Engineer: The target is a TIGR03667 family PPOX class F420-dependent oxidoreductase from Chloroflexota, possibly just one domain of it.

Target sequence: MPLLHVYDDRCLQCRWRRDSSEGCGGDRGREDENNCMIDFNSKLGRLAKKHIKSEYFIWLTTVDSTGTPQPRPVWFVWEDDSFLMYSQAKAHKLKHIQRNPQVALHFNTEDDLGEERIIIFSGEAKIDEHCPPAEKNRAYMKKYKSGIARLGATPEQFGNEYSVAVRITPTKLRG

Starting nanobody, numbered sequentially along the chain: DVQLQASGGGSVQAGGSLRLSCVASQNIDDFQSMGWYRQVPGSQRERVALIFGGSTNYAGSVEGRFTISRDNAKNSIYLQMNNLKPEDSAVYYCRAAGFGEYWGQGTQVTVSS

Here is the predicted structure of the unmutated complex.
């Protein structure tokens, strides 16, 4: 019984497609073998980049210890070809990610004109111990300083509470 | 759908104490902040006390007299109000905030001279 995921080169738009032979063309072959590069210059890729730039939050789905998908909205910025988010150390999603780093991300499907916009990523999540705290991340503060204030917190209080940086490298894009 | 039920208000003489309770319809760990606000008719609601993570913040007028706390097992936050003054008379509202903002219906506190 063939699995659809056995066709990893059928992900949405790898930078270029080739037969199943080795030689993804990278001198970093392990990363190239384990990762289907998303073509952000495709029609879907450009739409995805537009939403990455404009959207306030994204839905993160993690898998819990029983194999159950658990979605929740998260604040994020895009940097270093990845999603960056900050989490409380006690958050359930961190336990999920440490057990199973495979995650999904999606945006809401509605725009102001009623057009459906389906943008779904698969990705691999990891804790990034080298990121600055949230209050010292300029892009994050530019995006979320007013939201942090509405919670009644200072940037420093927020950074102390949301102290764990999680980086998610997208591996597939579909829509 | 988040619902917050505030209770524990009433009438008390100056110098007395009251304890307000706010019960949420879901696990309060799901909210990024929770707190108490109060409003006198004709005025804007003012923040009284707030819990954000491990931090608490108080309005200067209540610091040292009021204590906010939470009990995750009961999905509740509390406001212990000691040494009450007539100027503490107001409708007290609980608030929970995260990706949305939710308010309780309020509970009246009246402090007599």
């Amino acid at each position: 019984m063939p699995l659809l995921h056995v066709y990893d080169d059928r992900c949405l738009q790898c930078r270029w497609r080739r037969d199943s032979s080795e030689g993804c063309g990278g001198d970093r072959g392990r990363e190239d073998e384990n990762n289907c590069m998303i073509d952000f210059n495709s029609k879907l890729g450009r739409l995805a980049k537009k939403h990455i730039k404009s959207e306030y939050f994204i839905w993160l789905t993690t898998v819990d210890s029983t194999g159950t998908p658990q979605p929740r909205p998260v604040w994020f910025v895009w940097e270093d070809d990845s999603f960056l988010m900050y989490s409380q150390a006690k958050a359930h999603k961190l336990k999920h990610i440490q057990r199973n780093p495979q995650v999904a991300l999606h945006f809401n499907t509605e725009d102001d004109l009623g057009e459906e916009r389906i943008i779904i990523f698969s990705g691999e999540a990891k804790i990034d111990e080298h990121c600055p705290p949230a209050e010292k991340n300029r892009a994050y503060m530019k995006k979320y300083k007013s939201g942090i204030a509405r919670l009644g917190a200072t940037p420093e209080q927020f950074g102390n509470e949301y102290s764990v940086a999680v980086r998610i490298t997208p591996t597939k894009l579909r829509g | 759908d988040v619902q917050l039920q505030a209770s524990g208000g009433g009438s008390v003489q100056a110098g007395g104490s009251l304890r307000l309770s706010c019960v949420a319809s879901q696990n309060i760990d799901d909210f990024q902040s929770m707190g108490w606000y109060r409003q006198v008719p004709g005025s804007q609601r003012e923040r009284v006390a707030l819990i954000f993570g491990g931090s608490t913040n108080y309005a200067g007028s209540v610091e040292g007299r009021f204590t906010i706390s939470r009990d995750n097992a009961k999905n509740s936050i509390y406001l212990q109000m000691n040494n009450l003054k007539p100027e503490d008379s107001a409708v007290y509202y609980c608030r929970a905030a995260g990706f949305g903002e939710y308010w309780g219906q309020g509970t009246q506190v009246t402090v007599s001279s």

Analyst: All structures and binding outcomes here are computed, not measured.

Engineer: What happens with Ser33→Thr + Gly54→Phe + Phe99→Tyr in the nanobody?

Analyst: Predicted affinity decreases sharply. In the starting design, Ser33 in CDR1 hydrogen-bonds to the backbone of target Leu151, and the backbone of Gly54 in CDR2 bonds to target Glu161. Phe99 in CDR3 rests against the target's Phe57, Pro73, Val74 and Trp75. The mutant cannot be placed reliably. Added bulk or a hydroxyl on that hydrophobic patch could be responsible, but the effects cannot be separated.

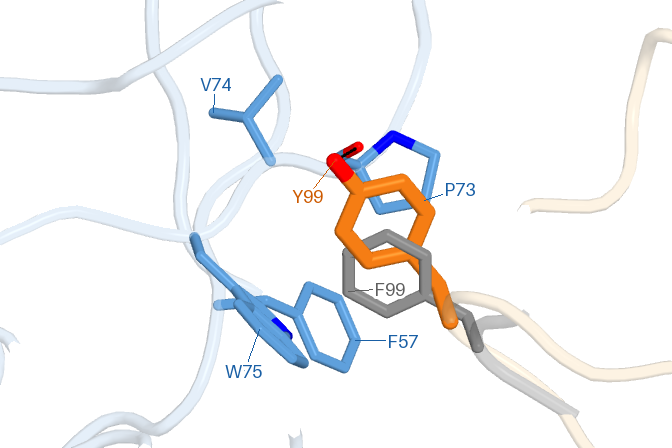
Phe99→Tyr is shown beside target Phe57, Pro73, Val74 and Trp75, with the old side chain gray, the new one orange and target residues blue. Each close-up shows one of several predicted models, with close polar atoms joined by dashes; a bond that most other predictions lack is treated as absent in the text.

Engineer: How about Ser33→Glu + Phe52→Tyr + Gly54→Thr?

Analyst: This mutant badly underperforms the starting design in silico. Phe52 in CDR2 normally nestles among the target's Leu151, Ala153, Gln157, Phe158, Glu161 and Tyr162. Tyrosine brings a hydroxyl into that largely nonpolar site, glutamate puts a charge near Leu151, and threonine restricts a flexible backbone. Any of these might explain why no dependable complex emerges.

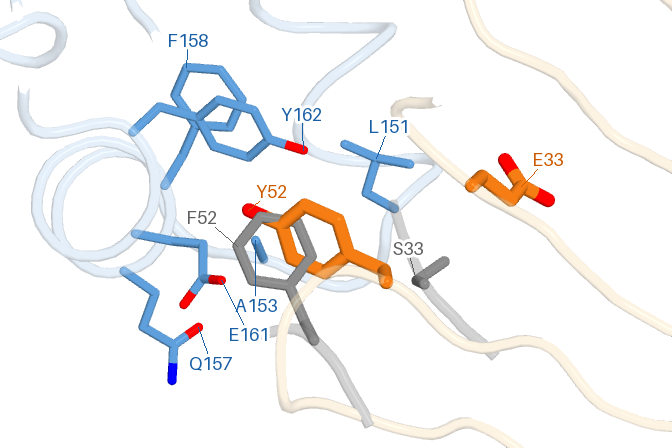
Phe52→Tyr + Ser33→Glu is shown with target residues including Leu151, Phe158 and Tyr162.

Engineer: And Phe52→Arg alone?

Analyst: It is predicted to diminish binding greatly. The binding position becomes uncertain, so arginine's contacts are unknown. A flexible, charged side chain is probably a poor substitute for a flat ring against target Leu151, Phe158 and Tyr162, even with Glu161 nearby.

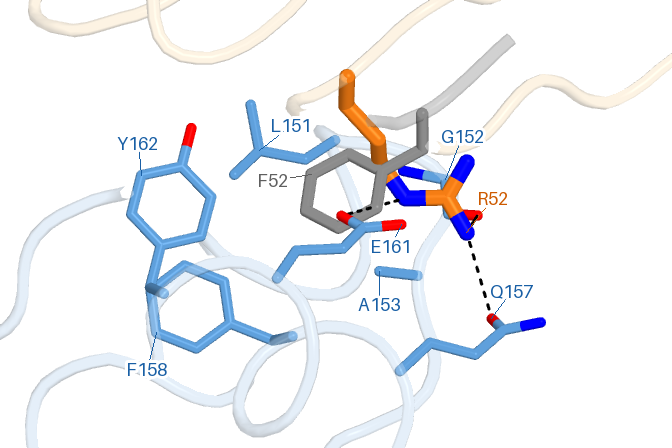
Phe52→Arg is shown among target Leu151, Phe158, Glu161, Tyr162 and their neighbors.

Engineer: What does Arg95→Asp do in CDR3?

Analyst: Predicted affinity decreases steeply. The nanobody's Arg95 hydrogen-bonds to the backbone of target Arg150, whereas the mutant has no trustworthy placement. An acid near an arginine may look attractive, but aspartate is probably too short to reach, and it cannot donate that hydrogen bond.

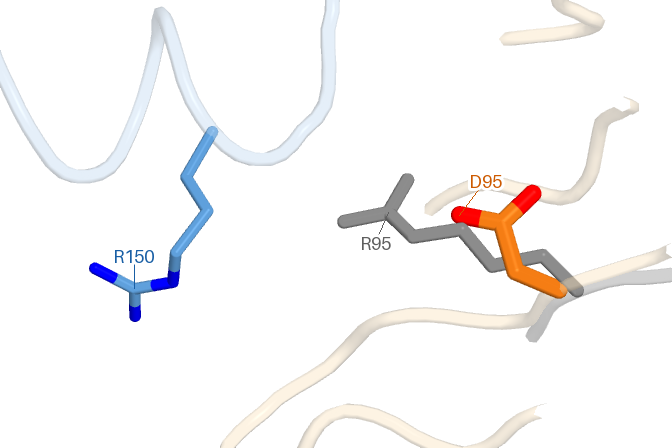
Arg95→Asp is shown next to target Arg150.

Engineer: What about Ser33→Asp?

Analyst: It underperforms in silico by a wide margin, and the complex is left undefined. Serine's small hydroxyl suits a close approach to the backbone of target Leu151. Aspartate is larger and charged, so it likely fits that spot poorly.

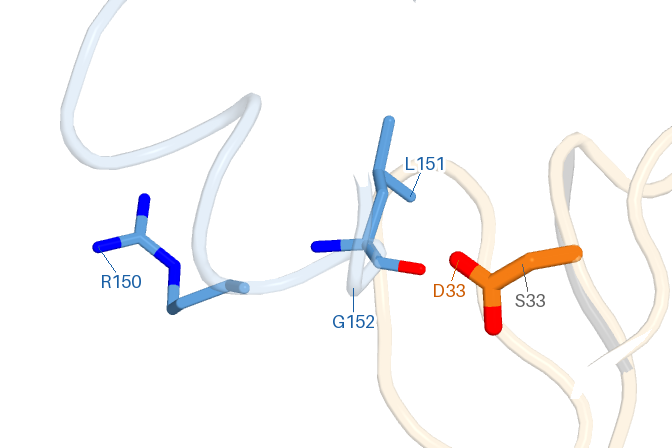
Ser33→Asp, laid onto the earlier design's pose, is shown with target Arg150, Leu151 and Gly152.

Engineer: How does Phe52→Ile fare?

Analyst: Predicted affinity decreases heavily, with no credible binding arrangement. Isoleucine is hydrophobic but shorter and branched, and presumably cannot span the site from target Leu151 to Tyr162 as the ring does. Shape appears to matter as well as hydrophobicity.

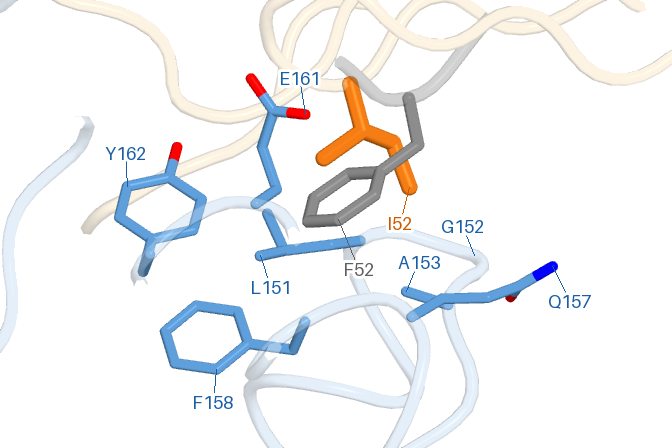
Phe52→Ile is shown with target residues including Leu151, Ala153, Phe158 and Tyr162.

Engineer: What comes of Gln32→Met + Gly53→Lys + Ser55→Leu?

Analyst: This combination is predicted to boost binding, and it becomes the best design so far. In CDR1, Met32 keeps glutamine's contacts with target Leu151 and Tyr162 but offers them a less polar surface. In CDR2, Gly53 and Ser55 only graze target Glu161 and Gln157, respectively, while Lys53 and Leu55 lie against them. Fuller contact plausibly helps, though no single replacement can take the credit. Elsewhere, the nanobody's Asn57 now meets target Gly152, and its Arg95 sits near the like charge of target Arg150.

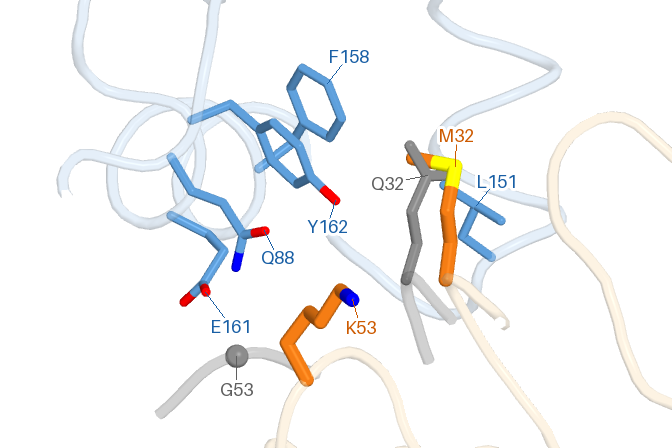
Gln32→Met + Gly53→Lys is shown with target Gln88, Leu151, Phe158, Glu161 and Tyr162.

Engineer: Building on that design, what does Lys53→Asn do?

Analyst: It is predicted to diminish binding severely, leaving no reliable complex. Asparagine lacks lysine's reach and positive charge, which seem suited to target Glu161. That may be only part of the explanation, since the starting design has a defined complex with glycine here.

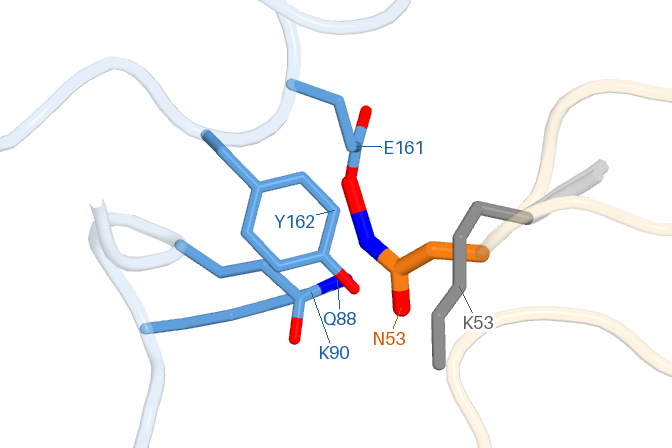
Lys53→Asn is shown near target Gln88, Lys90, Glu161 and Tyr162.

Engineer: And Arg95→Trp?

Analyst: This mutant outperforms the best design so far in silico and takes its place. Arginine's hydrogen bond to the backbone of target Arg150 goes, but so does the pairing of positive charges. Tryptophan lays its broad, neutral ring against Arg150 instead, probably supplying surface contact that the small aspartate could not. The nanobody's Arg47 also gains a hydrogen bond to the backbone of target Ala149.

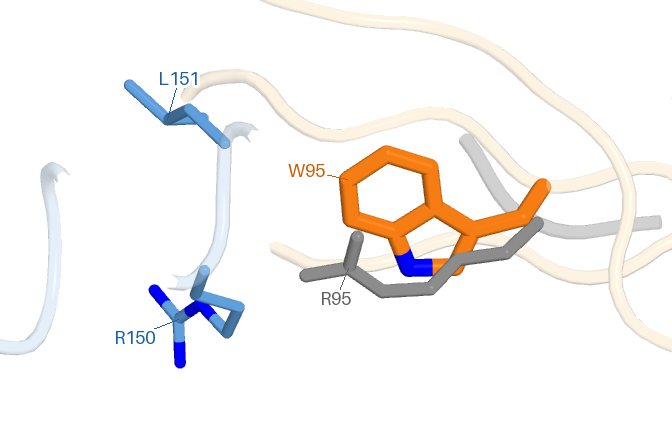
Arg95→Trp is shown beside target Arg150 and Leu151.

Engineer: With Trp95 in place, what about Ser33→Val + Lys53→Ser + Glu101→Tyr?

Analyst: Predicted affinity decreases drastically, and the mutant's placement is unresolved. Valine has no hydroxyl for the backbone of target Leu151, and serine has little reach toward target Glu161. Tyrosine cannot keep the salt bridge that Glu101 in CDR3 makes with target Arg150. Each loss could contribute.

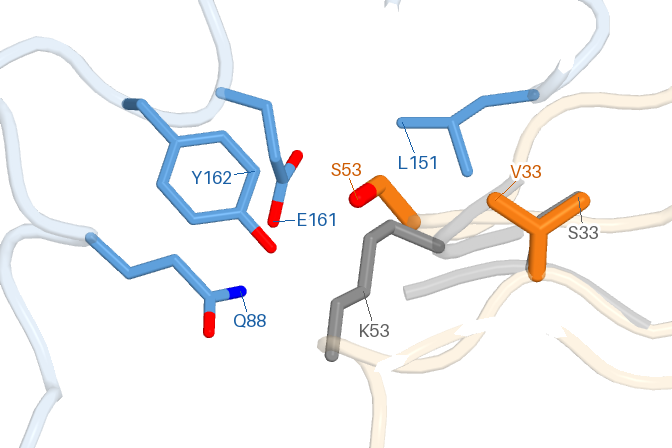
Lys53→Ser + Ser33→Val, laid onto the earlier design's pose, is shown with target Gln88, Leu151, Glu161 and Tyr162.

Engineer: How does Leu50→Val + Phe52→Val + Phe99→Trp compare?

Analyst: It heavily underperforms the best design so far in silico. The valines shorten two CDR2 side chains, Leu50 against target Gly152 and Phe52 in its hydrophobic site. Tryptophan enlarges position 99, where phenylalanine now touches only target Pro73. Shrinking Phe52 is a reasonable suspect given the isoleucine result, but this mutant yields no convincing complex and does not isolate it.

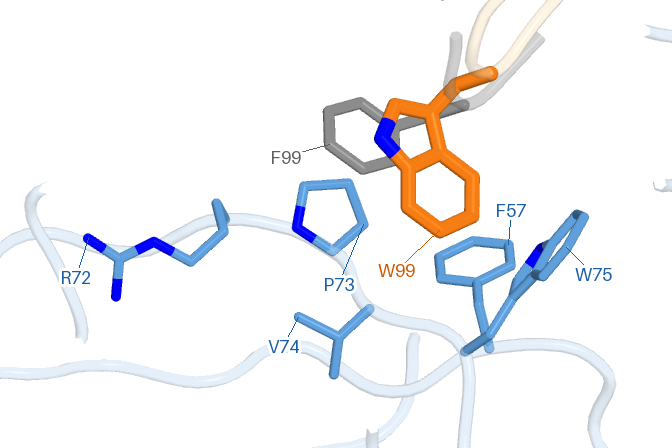
Phe99→Trp is shown with target Phe57, Arg72, Pro73, Val74 and Trp75.

Engineer: What happens with Ser33→Glu + Phe52→Ile + Leu55→Tyr?

Analyst: These are predicted to diminish binding markedly, and the arrangement is again uncertain. The mutant gives up both the serine that bonds to target Leu151 and the ring beside target Phe158 and Tyr162. With those changes present, little can be learned about tyrosine replacing leucine against target Gln157.

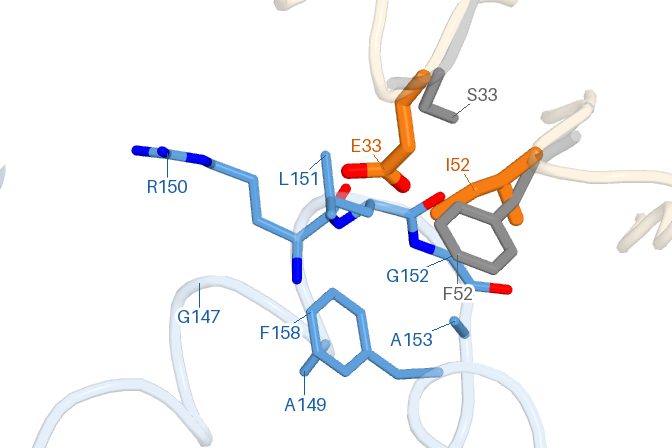
Phe52→Ile + Ser33→Glu, laid onto the earlier design's pose, is shown with target residues including Arg150, Leu151, Ala153 and Phe158.

Engineer: What does Phe52→Arg do in the best design so far?

Analyst: Predicted affinity decreases sharply here too, although this time the contacts can be read. Arg52 hydrogen-bonds to the backbone of target Leu151 and Gly152, forms a salt bridge with Glu161, and still touches Leu151 and Ala153. However, the ring's contacts with Phe158 and Tyr162 disappear, and the nanobody's Leu55 leaves target Gln157. The new polar bonds apparently do not repay the lost nonpolar contact.

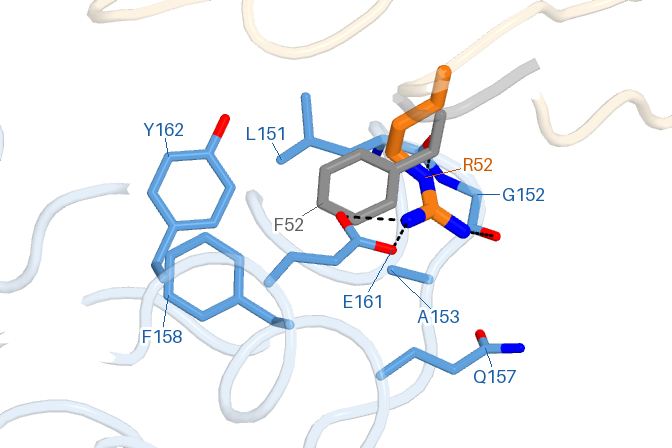
Phe52→Arg is shown with target residues including Leu151, Gly152, Phe158, Glu161 and Tyr162.

Engineer: And Ser33→Leu?

Analyst: The mutant underperforms badly in silico, without a well-defined complex. Leucine might seem a natural partner for target Leu151, but it adds bulk and removes the hydroxyl that bonds to the backbone. Together with the aspartate result, this suggests a tight spot that needs a small hydrogen-bonding group.

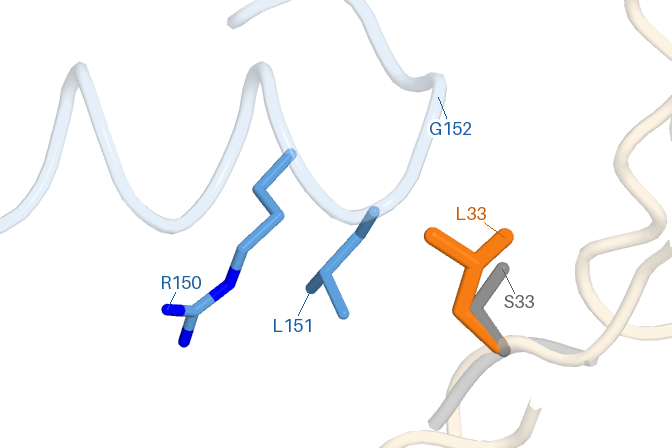
Ser33→Leu, laid onto the earlier design's pose, is shown near target Arg150, Leu151 and Gly152.

Engineer: What about Phe99→Pro?

Analyst: It is predicted to boost binding and becomes the best design so far. Where phenylalanine reaches only target Pro73, proline meets Phe57, Pro73, Val74 and Trp75, and its backbone accepts a hydrogen bond from Trp75. The compact, rigid ring may let CDR3 settle closer to this patch. The gain comes despite the nanobody's Arg47 losing its bond to target Ala149.

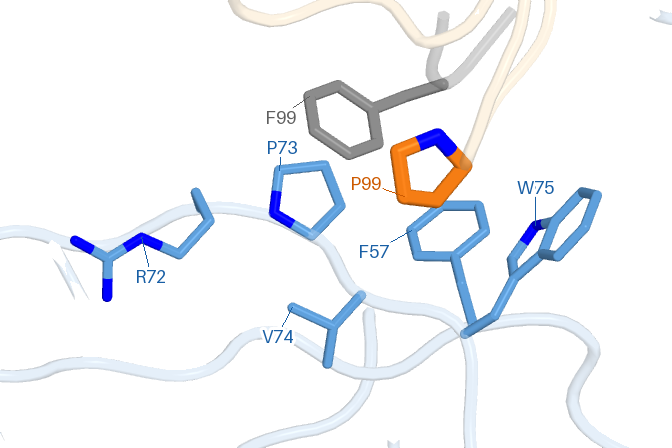
Phe99→Pro is shown against target Phe57, Arg72, Pro73, Val74 and Trp75.

Engineer: Which design is best overall?

Analyst: The one carrying Gln32→Met + Gly53→Lys + Ser55→Leu + Arg95→Trp + Phe99→Pro. It far outperforms the starting nanobody in silico, and its interface is predicted with confidence.

Final sequence: DVQLQASGGGSVQAGGSLRLSCVASQNIDDFMSMGWYRQVPGSQRERVALIFKGLTNYAGSVEGRFTISRDNAKNSIYLQMNNLKPEDSAVYYCWAAGPGEYWGQGTQVTVSS

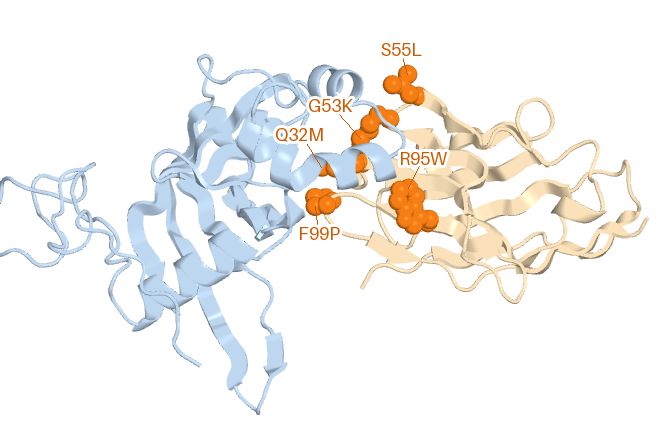
The whole final complex is shown with the target pale blue, the nanobody pale orange and the side chains that differ from the start as orange spheres.

Engineer: So what does this target want from a binder?

Analyst: The predictions favor an aromatic ring at nanobody position 52, against target Leu151, Ala153, Phe158, Glu161 and Tyr162, and a small hydroxyl at 33 for the Leu151 backbone. Phenylalanine and serine fill these roles, and every mutant altering either fares far worse.

In CDR3, they favor a broad, neutral tryptophan at 95 against target Arg150 and Leu151, and a compact proline at 99 against Phe57 and the stretch from Pro73 to Trp75. Glu101 supplies a salt bridge to Arg150, though its value is not isolated.

They also favor, as a group, nonpolar Met32 against target Trp75, Leu151, Phe158 and Tyr162, long Lys53 against Gln88 and Glu161, and Leu55 against Gln157.

The predictions argue against charge or bulk at 33, arginine or a branched aliphatic side chain at 52, asparagine at 53 and aspartate at 95. On this surface, extra polar bonds appear to be a poor trade for a well-fitted hydrophobic contact.